# Side-chain substitutions in a minibinder against a CheW-like domain

The binder covers a surface of strands, loops and short helices on a CheW-like domain-containing protein from a Gammaproteobacteria bacterium. Its first helix makes most of the contacts, while a loop and its second helix meet a stretch near the target's N terminus.

Target sequence: MSLPESTVYPTLSCMLLPLNGNDVLIPKSIVKEVIYKPNINLLGEEEDWLIGEIDWEDYVIPVISFERLCNQTRLVKSKNIRAVICHVIDNTESFPLYAIEVQSMPRPLILDSRALFNHDGMMNKYSELVSYYVKIGSKELAIPNFQKLEEILLTRAT

Starting binder, 94 residues: SSLKKNFILFIRLMGIEKKTVKSGIKQKPGKGEIIFSDDDLEFVENLYPYLKENKEYITDEVKEEIIEIFKNSGLSEEGIEKLKKILEEIDKEK

In silico complex, binder last:
Amino acid sequence: MSLPESTVYPTLSCMLLPLNGNDVLIPKSIVKEVIYKPNINLLGEEEDWLIGEIDWEDYVIPVISFERLCNQTRLVKSKNIRAVICHVIDNTESFPLYAIEVQSMPRPLILDSRALFNHDGMMNKYSELVSYYVKIGSKELAIPNFQKLEEILLTRAT
Amino acid sequence: SSLKKNFILFIRLMGIEKKTVKSGIKQKPGKGEIIFSDDDLEFVENLYPYLKENKEYITDEVKEEIIEIFKNSGLSEEGIEKLKKILEEIDKEK
């Protein structure tokens, strides 16, 4: 007697964002578009996590380095830089989009509860901008705190 | 209790995804089985088998955590009441 496969093991569609520090895992649903070698209009250098802005369709979209925002490694840029345009989740009335700079092509990842392993060494408190660290196979991935991230973006945009 | 922590973690990830649905973000359906409905009663109904399968991890503290997660995801009052009812039914089976 096997269990029905349908709703007993729900799945989540995610995107793995390759960074120089911990890779980041986000819901696939918030990814609007991935731009290869974006033309980023560089901003002033007061905060190195706010890389600049891109003109995308009728939007001016801030581009951020999530790893620099979390005080992780500040590494040289990859030749394969992309901007991942994300929908705002928690502040939809304030601004619609932001982008995360990634070092290479994002990868789709389908999770179910049987494949996740909690990371036992999650005593990293490097940033309130990471809600969870998860381990999938040998990779440790960070799940952003979207509310805090978007609050930071909102403060800087106004 | 890594299995319990994994259960709770997956619930939290489902909470994030439910919030994206409540925020009105339009997307193409993903592959595989998707339990996320914009009808909150249907969502809770689809969640029930997963909660029941993991009933051994659902202490009183975890019940409150699950309720809080989906409140923060924007689940309606009717959805929350149905969720509470389902958690009570699971409790009776222990």

Every structure and outcome here is a computer prediction, not a laboratory measurement. Each step makes one substitution in the binder and compares the result with the parent, the best design up to that point.

Step 1. Leucine 13, in the first helix, is changed to phenylalanine. The leucine rests against the target's Leu12 and Ile143. The variant is a much poorer predicted binder and is discarded. The ring keeps those neighbors and reaches target Cys14, Leu25, Ile26 and Pro27, but binder Ser23 loses its hydrogen bond to the backbone of target Ile89. The extra bulk may shift the helix, so that touching more residues brings a worse fit.

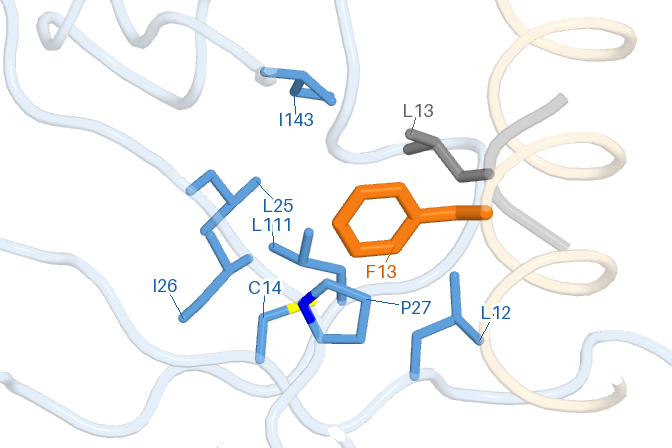
Leucine 13 (old side chain, gray) to phenylalanine (new, orange), with target residues including Leu12, Leu25 and Ile143 in blue. Dashes in these pictures mark polar contacts in a single prediction; the discussion ignores those that don't recur across predictions.

Step 2. Glutamate 53, in the second helix beside target Val8, becomes valine. The predicted effect is positive, and this variant becomes the parent. Valine touches both Val8 and Tyr9, although binder Gln27 gives up a hydrogen bond to the backbone of target Ser29. A nonpolar side chain probably suits these greasy neighbors better than a carboxylate, which is costly to shield from water.

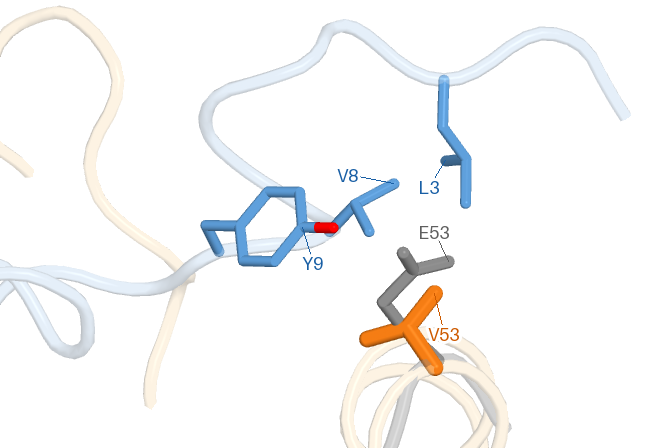
Glutamate 53 to valine, near target Val8 and Tyr9.

Step 3. The substitution is leucine 13 to isoleucine, at the contact with target Leu12 and Ile143. It is predicted to be roughly neutral, and the parent stays. Isoleucine retains both partners and adds target Leu111 and Leu116. Being equally large and similarly hydrophobic, it seems to fill the site about as well.

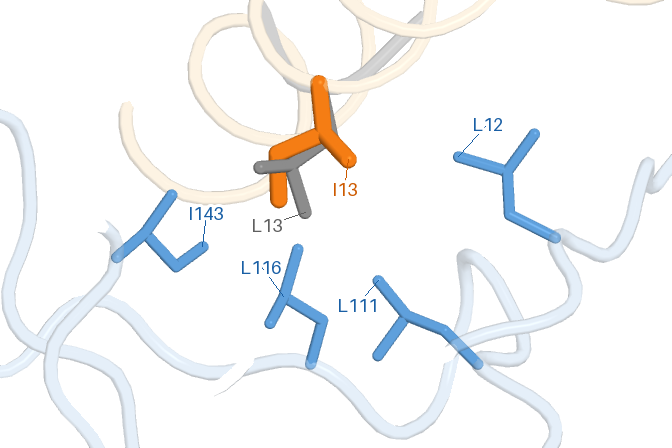
Leucine 13 to isoleucine, among target Leu12, Leu111, Leu116 and Ile143.

Step 4. Lysine takes the place of leucine 13 next to target Leu12 and Ile143. The calculation strongly disfavors it, so leucine remains. No reliable arrangement of the complex emerges, leaving no new contacts to interpret. Burying a positive charge among hydrocarbon side chains is a plausible cause.

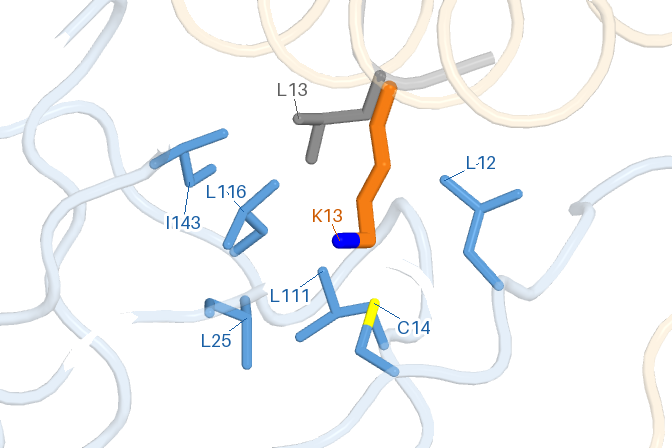
Leucine 13 to lysine, overlaid on the parent's pose near target Leu12, Leu25 and Ile143.

Step 5. Threonine 20, a first-helix residue lying against target Ile30, is changed to isoleucine. The variant comes out about level in the prediction and is not kept. Isoleucine also reaches target Pro27 and Ile89, while binder Tyr50 loses touch with target Val8. The position appears to accept either branched side chain, with little to gain from added hydrophobic surface.

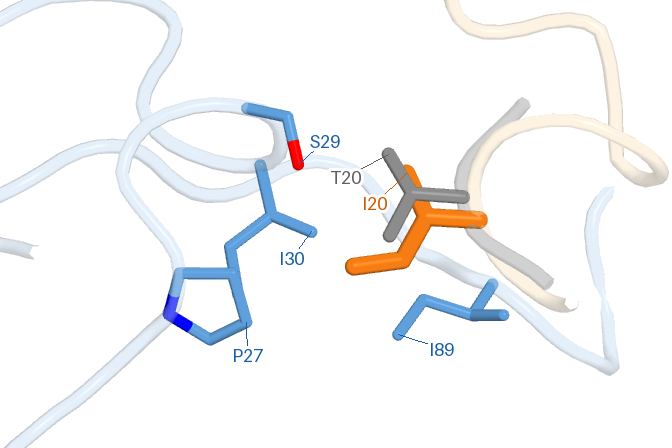
Threonine 20 to isoleucine, with target Pro27, Ile30 and Ile89.

Step 6. Asparagine 6 becomes serine. Near the start of the first helix, the asparagine hydrogen-bonds to the backbone of target Leu116 and Asn118 and touches Phe117. Predicted binding is essentially unchanged, and asparagine is retained. Serine preserves only the bond to Leu116, suggesting that the other contacts contribute little.

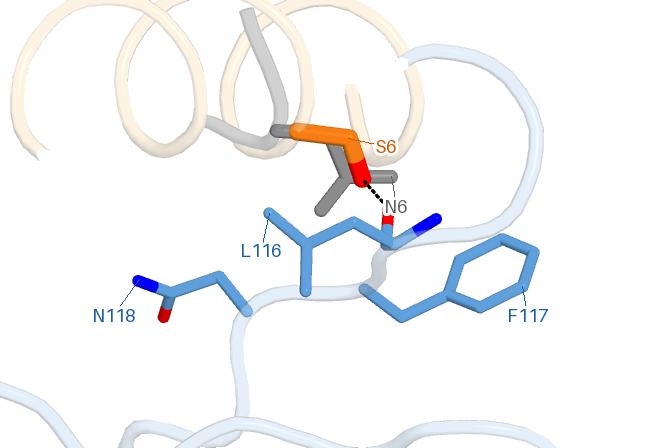
Asparagine 6 to serine, beside target Leu116, Phe117 and Asn118.

Step 7. Phenylalanine 10 is changed to valine. Its ring projects from the first helix among target Pro10, Thr11, Leu12, Leu111, Ser113 and Leu116. This variant falls far behind in the prediction and is dropped. Valine reaches only Ser113, and binder Glu17 no longer touches target Leu12. The shorter side chain probably leaves a largely hydrophobic pocket unfilled.

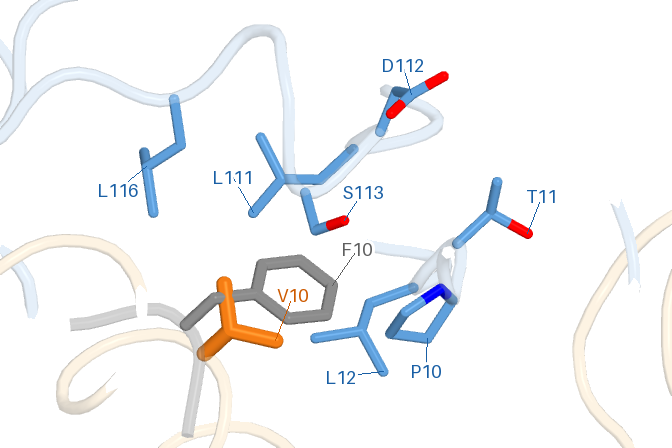
Phenylalanine 10 to valine, with target residues including Pro10, Leu12, Ser113 and Leu116.

Step 8. Isoleucine 34, in the binder's loop and touching target Thr7, becomes methionine. The calculation shows no clear preference, so the parent stands. Methionine makes no persistent contact with the target, which implies that the contact with Thr7 is dispensable.

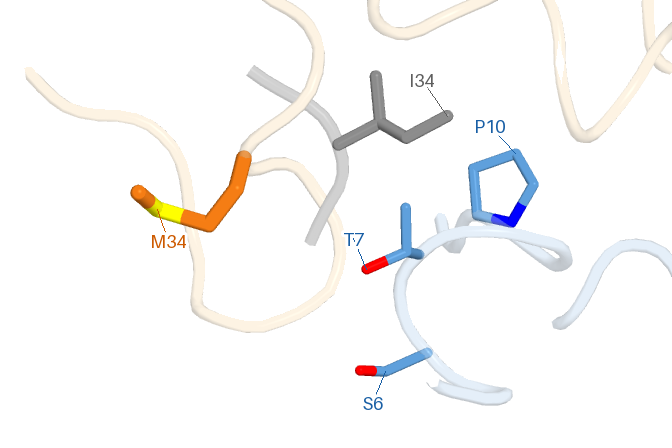
Isoleucine 34 to methionine, near target Ser6, Thr7 and Pro10.

Step 9. Glycine replaces phenylalanine 10, the ring set between target residues 10–12 and Leu111, Ser113 and Leu116. The predicted effect is strongly negative, and phenylalanine stays. Glycine merely grazes Pro10 and Ser113, while binder Leu9 and Phe36 lose their contacts with target Leu116 and Leu12, respectively. As with valine, an empty pocket is the likely cause, and glycine's flexibility may also weaken the helix.

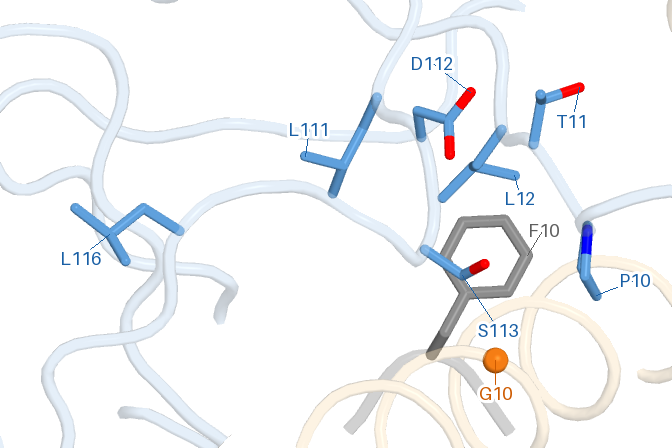
Phenylalanine 10 to glycine, with target Pro10, Leu12, Leu111 and Ser113.

Step 10. Phenylalanine 10 to tyrosine adds a hydroxyl to the ring that contacts target Leu12, Leu111, Leu116 and their neighbors. The result is a poorer predicted binder and is set aside. Tyrosine hydrogen-bonds to the backbone of target Pro10, Leu12 and Leu111, but loses contact with Leu116. Keeping a ring may explain why the penalty is milder than for valine or glycine, yet the new bonds apparently fail to repay the cost of burying the hydroxyl.

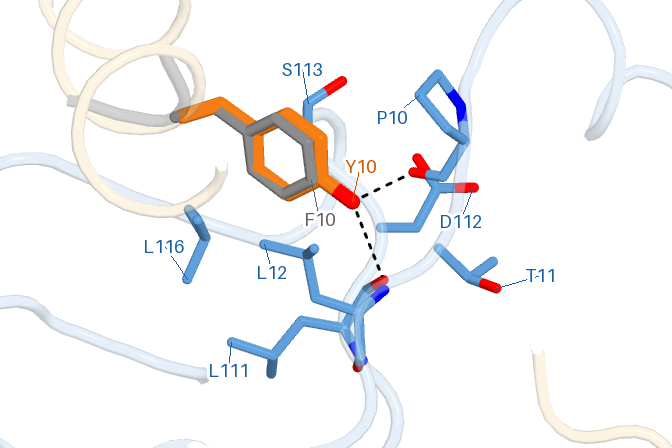
Phenylalanine 10 to tyrosine, with target Pro10, Leu12, Leu111 and Leu116.

Step 11. Valine 53, which lies against target Val8 and Tyr9, is changed to asparagine. This is predicted to be deleterious, so valine is retained. Like the original glutamate, asparagine touches only Val8, and some first-helix contacts with target Asn118 and Pro10 also lapse. Both polar residues trail valine, supporting a preference for a nonpolar side chain here.

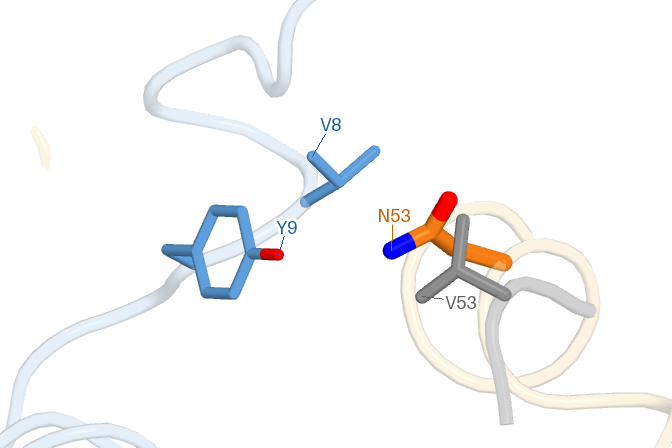
Valine 53 to asparagine, beside target Val8 and Tyr9.

Step 12. Leucine 13, the neighbor of target Leu12 and Ile143, becomes tyrosine. The variant comes out far behind in the prediction, and the parent is unchanged. Tyrosine leaves Leu12, touches target Cys14, Pro27 and Ile143, and hydrogen-bonds to the backbone of Leu25. Binder Arg12 also separates from target Tyr132. Since phenylalanine fares similarly, the likely problem is the size and shape of the ring.

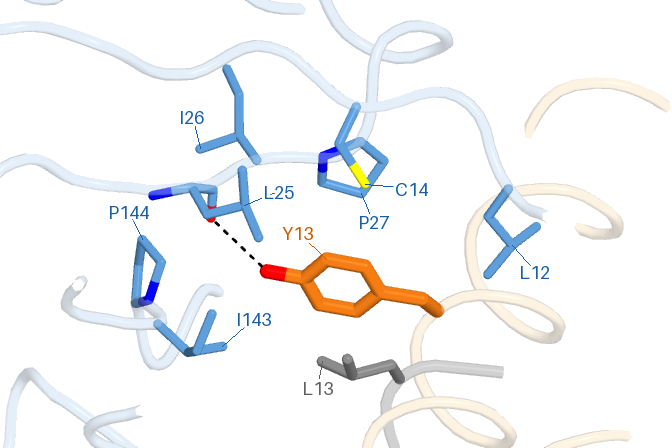
Leucine 13 to tyrosine, with target Leu12, Cys14, Leu25, Pro27 and Ile143.

Step 13. Arginine 12, in the first helix, is changed to leucine. The arginine lies against target Tyr132. The substitution is predicted to be highly deleterious and is not adopted. The complex has no dependable predicted structure, so the reason is uncertain. Arginine can rest its flat, charged end against an aromatic ring and donate hydrogen bonds, and leucine can do neither.

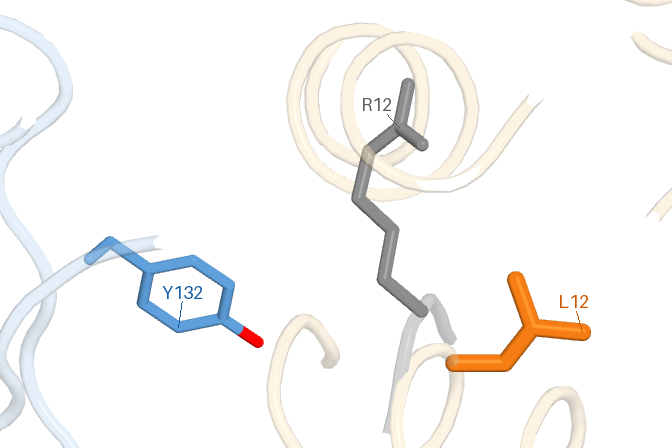
Arginine 12 to leucine, beside target Tyr132.

Step 14. Glutamate 17 becomes methionine. From the first helix, the glutamate touches target Leu12 and hydrogen-bonds to Ser29. This variant is a better predicted binder and takes over as the parent. Methionine gives up the hydrogen bond but spans Leu12 and Pro27, while binder Thr20 and Ile25 gain contacts with target Pro27 and Ser29, respectively. A flexible, uncharged chain probably covers this hydrophobic patch at less cost than a partly buried carboxylate.

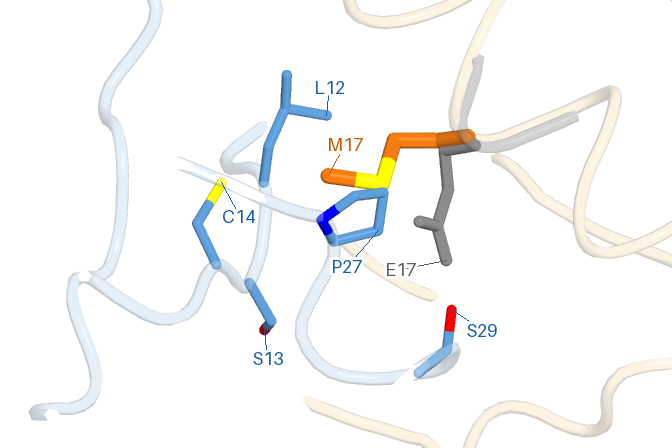
Glutamate 17 to methionine, with target Leu12, Pro27 and Ser29.

Step 15. Tyrosine 50, in the second helix, is changed to alanine. The tyrosine contacts target Val8, Tyr9, Pro10 and Ser113. The calculation favors the substitution, and it is carried forward. Alanine touches only Pro10, but the backbone of binder Gly32 gains a hydrogen bond to target Thr11. The first helix gains contacts with target Leu116 and Asp112 and loses others with Pro10, Ile89 and Ile143. Removing the ring may let the loop settle against the target, though these mixed changes do not establish the cause.

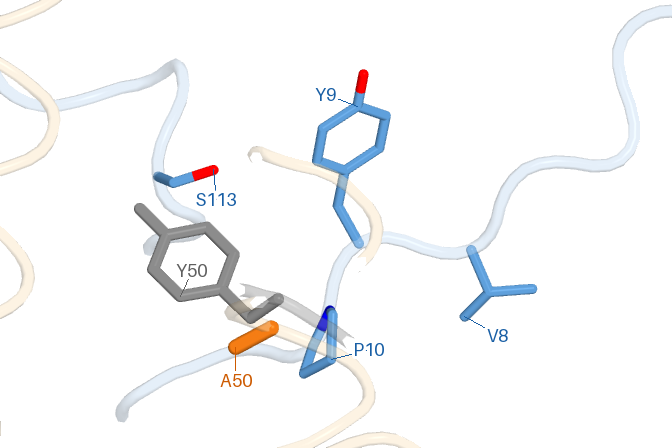
Tyrosine 50 to alanine, with target Val8, Tyr9, Pro10 and Ser113.

The best design overall combines glutamate 53 to valine, glutamate 17 to methionine and tyrosine 50 to alanine. It is a far better predicted binder than the starting design, and its interface is modelled with confidence.

Final binder: SSLKKNFILFIRLMGIMKKTVKSGIKQKPGKGEIIFSDDDLEFVENLYPALKVNKEYITDEVKEEIIEIFKNSGLSEEGIEKLKKILEEIDKEK

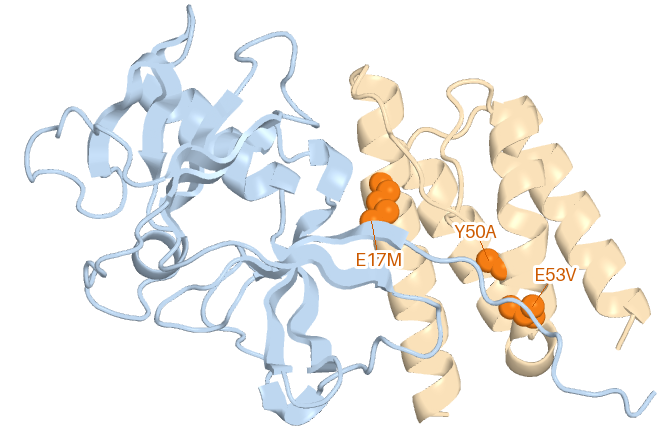
The whole final complex, with the target pale blue, the binder pale orange and the side chains that differ from the start shown as orange spheres.

For this target, the predictions favor a closely fitted hydrophobic face around the target's Leu12. On the binder, that means phenylalanine at position 10, leucine or isoleucine at 13, and methionine at 17, with arginine at 12 against target Tyr132. In the second helix, they favor a small residue at 50 and nonpolar valine at 53. Positions 6, 20 and 34 tolerate the alternatives tried.

The predictions disfavor shrinking the side chain at position 10 or adding a hydroxyl to it, placing a ring or lysine at 13, replacing Arg12 with leucine, and putting the polar residues tried at 17 or 53. Extra contacts and hydrogen bonds do not by themselves improve predicted binding, which seems to depend more on matching each site's size and polarity.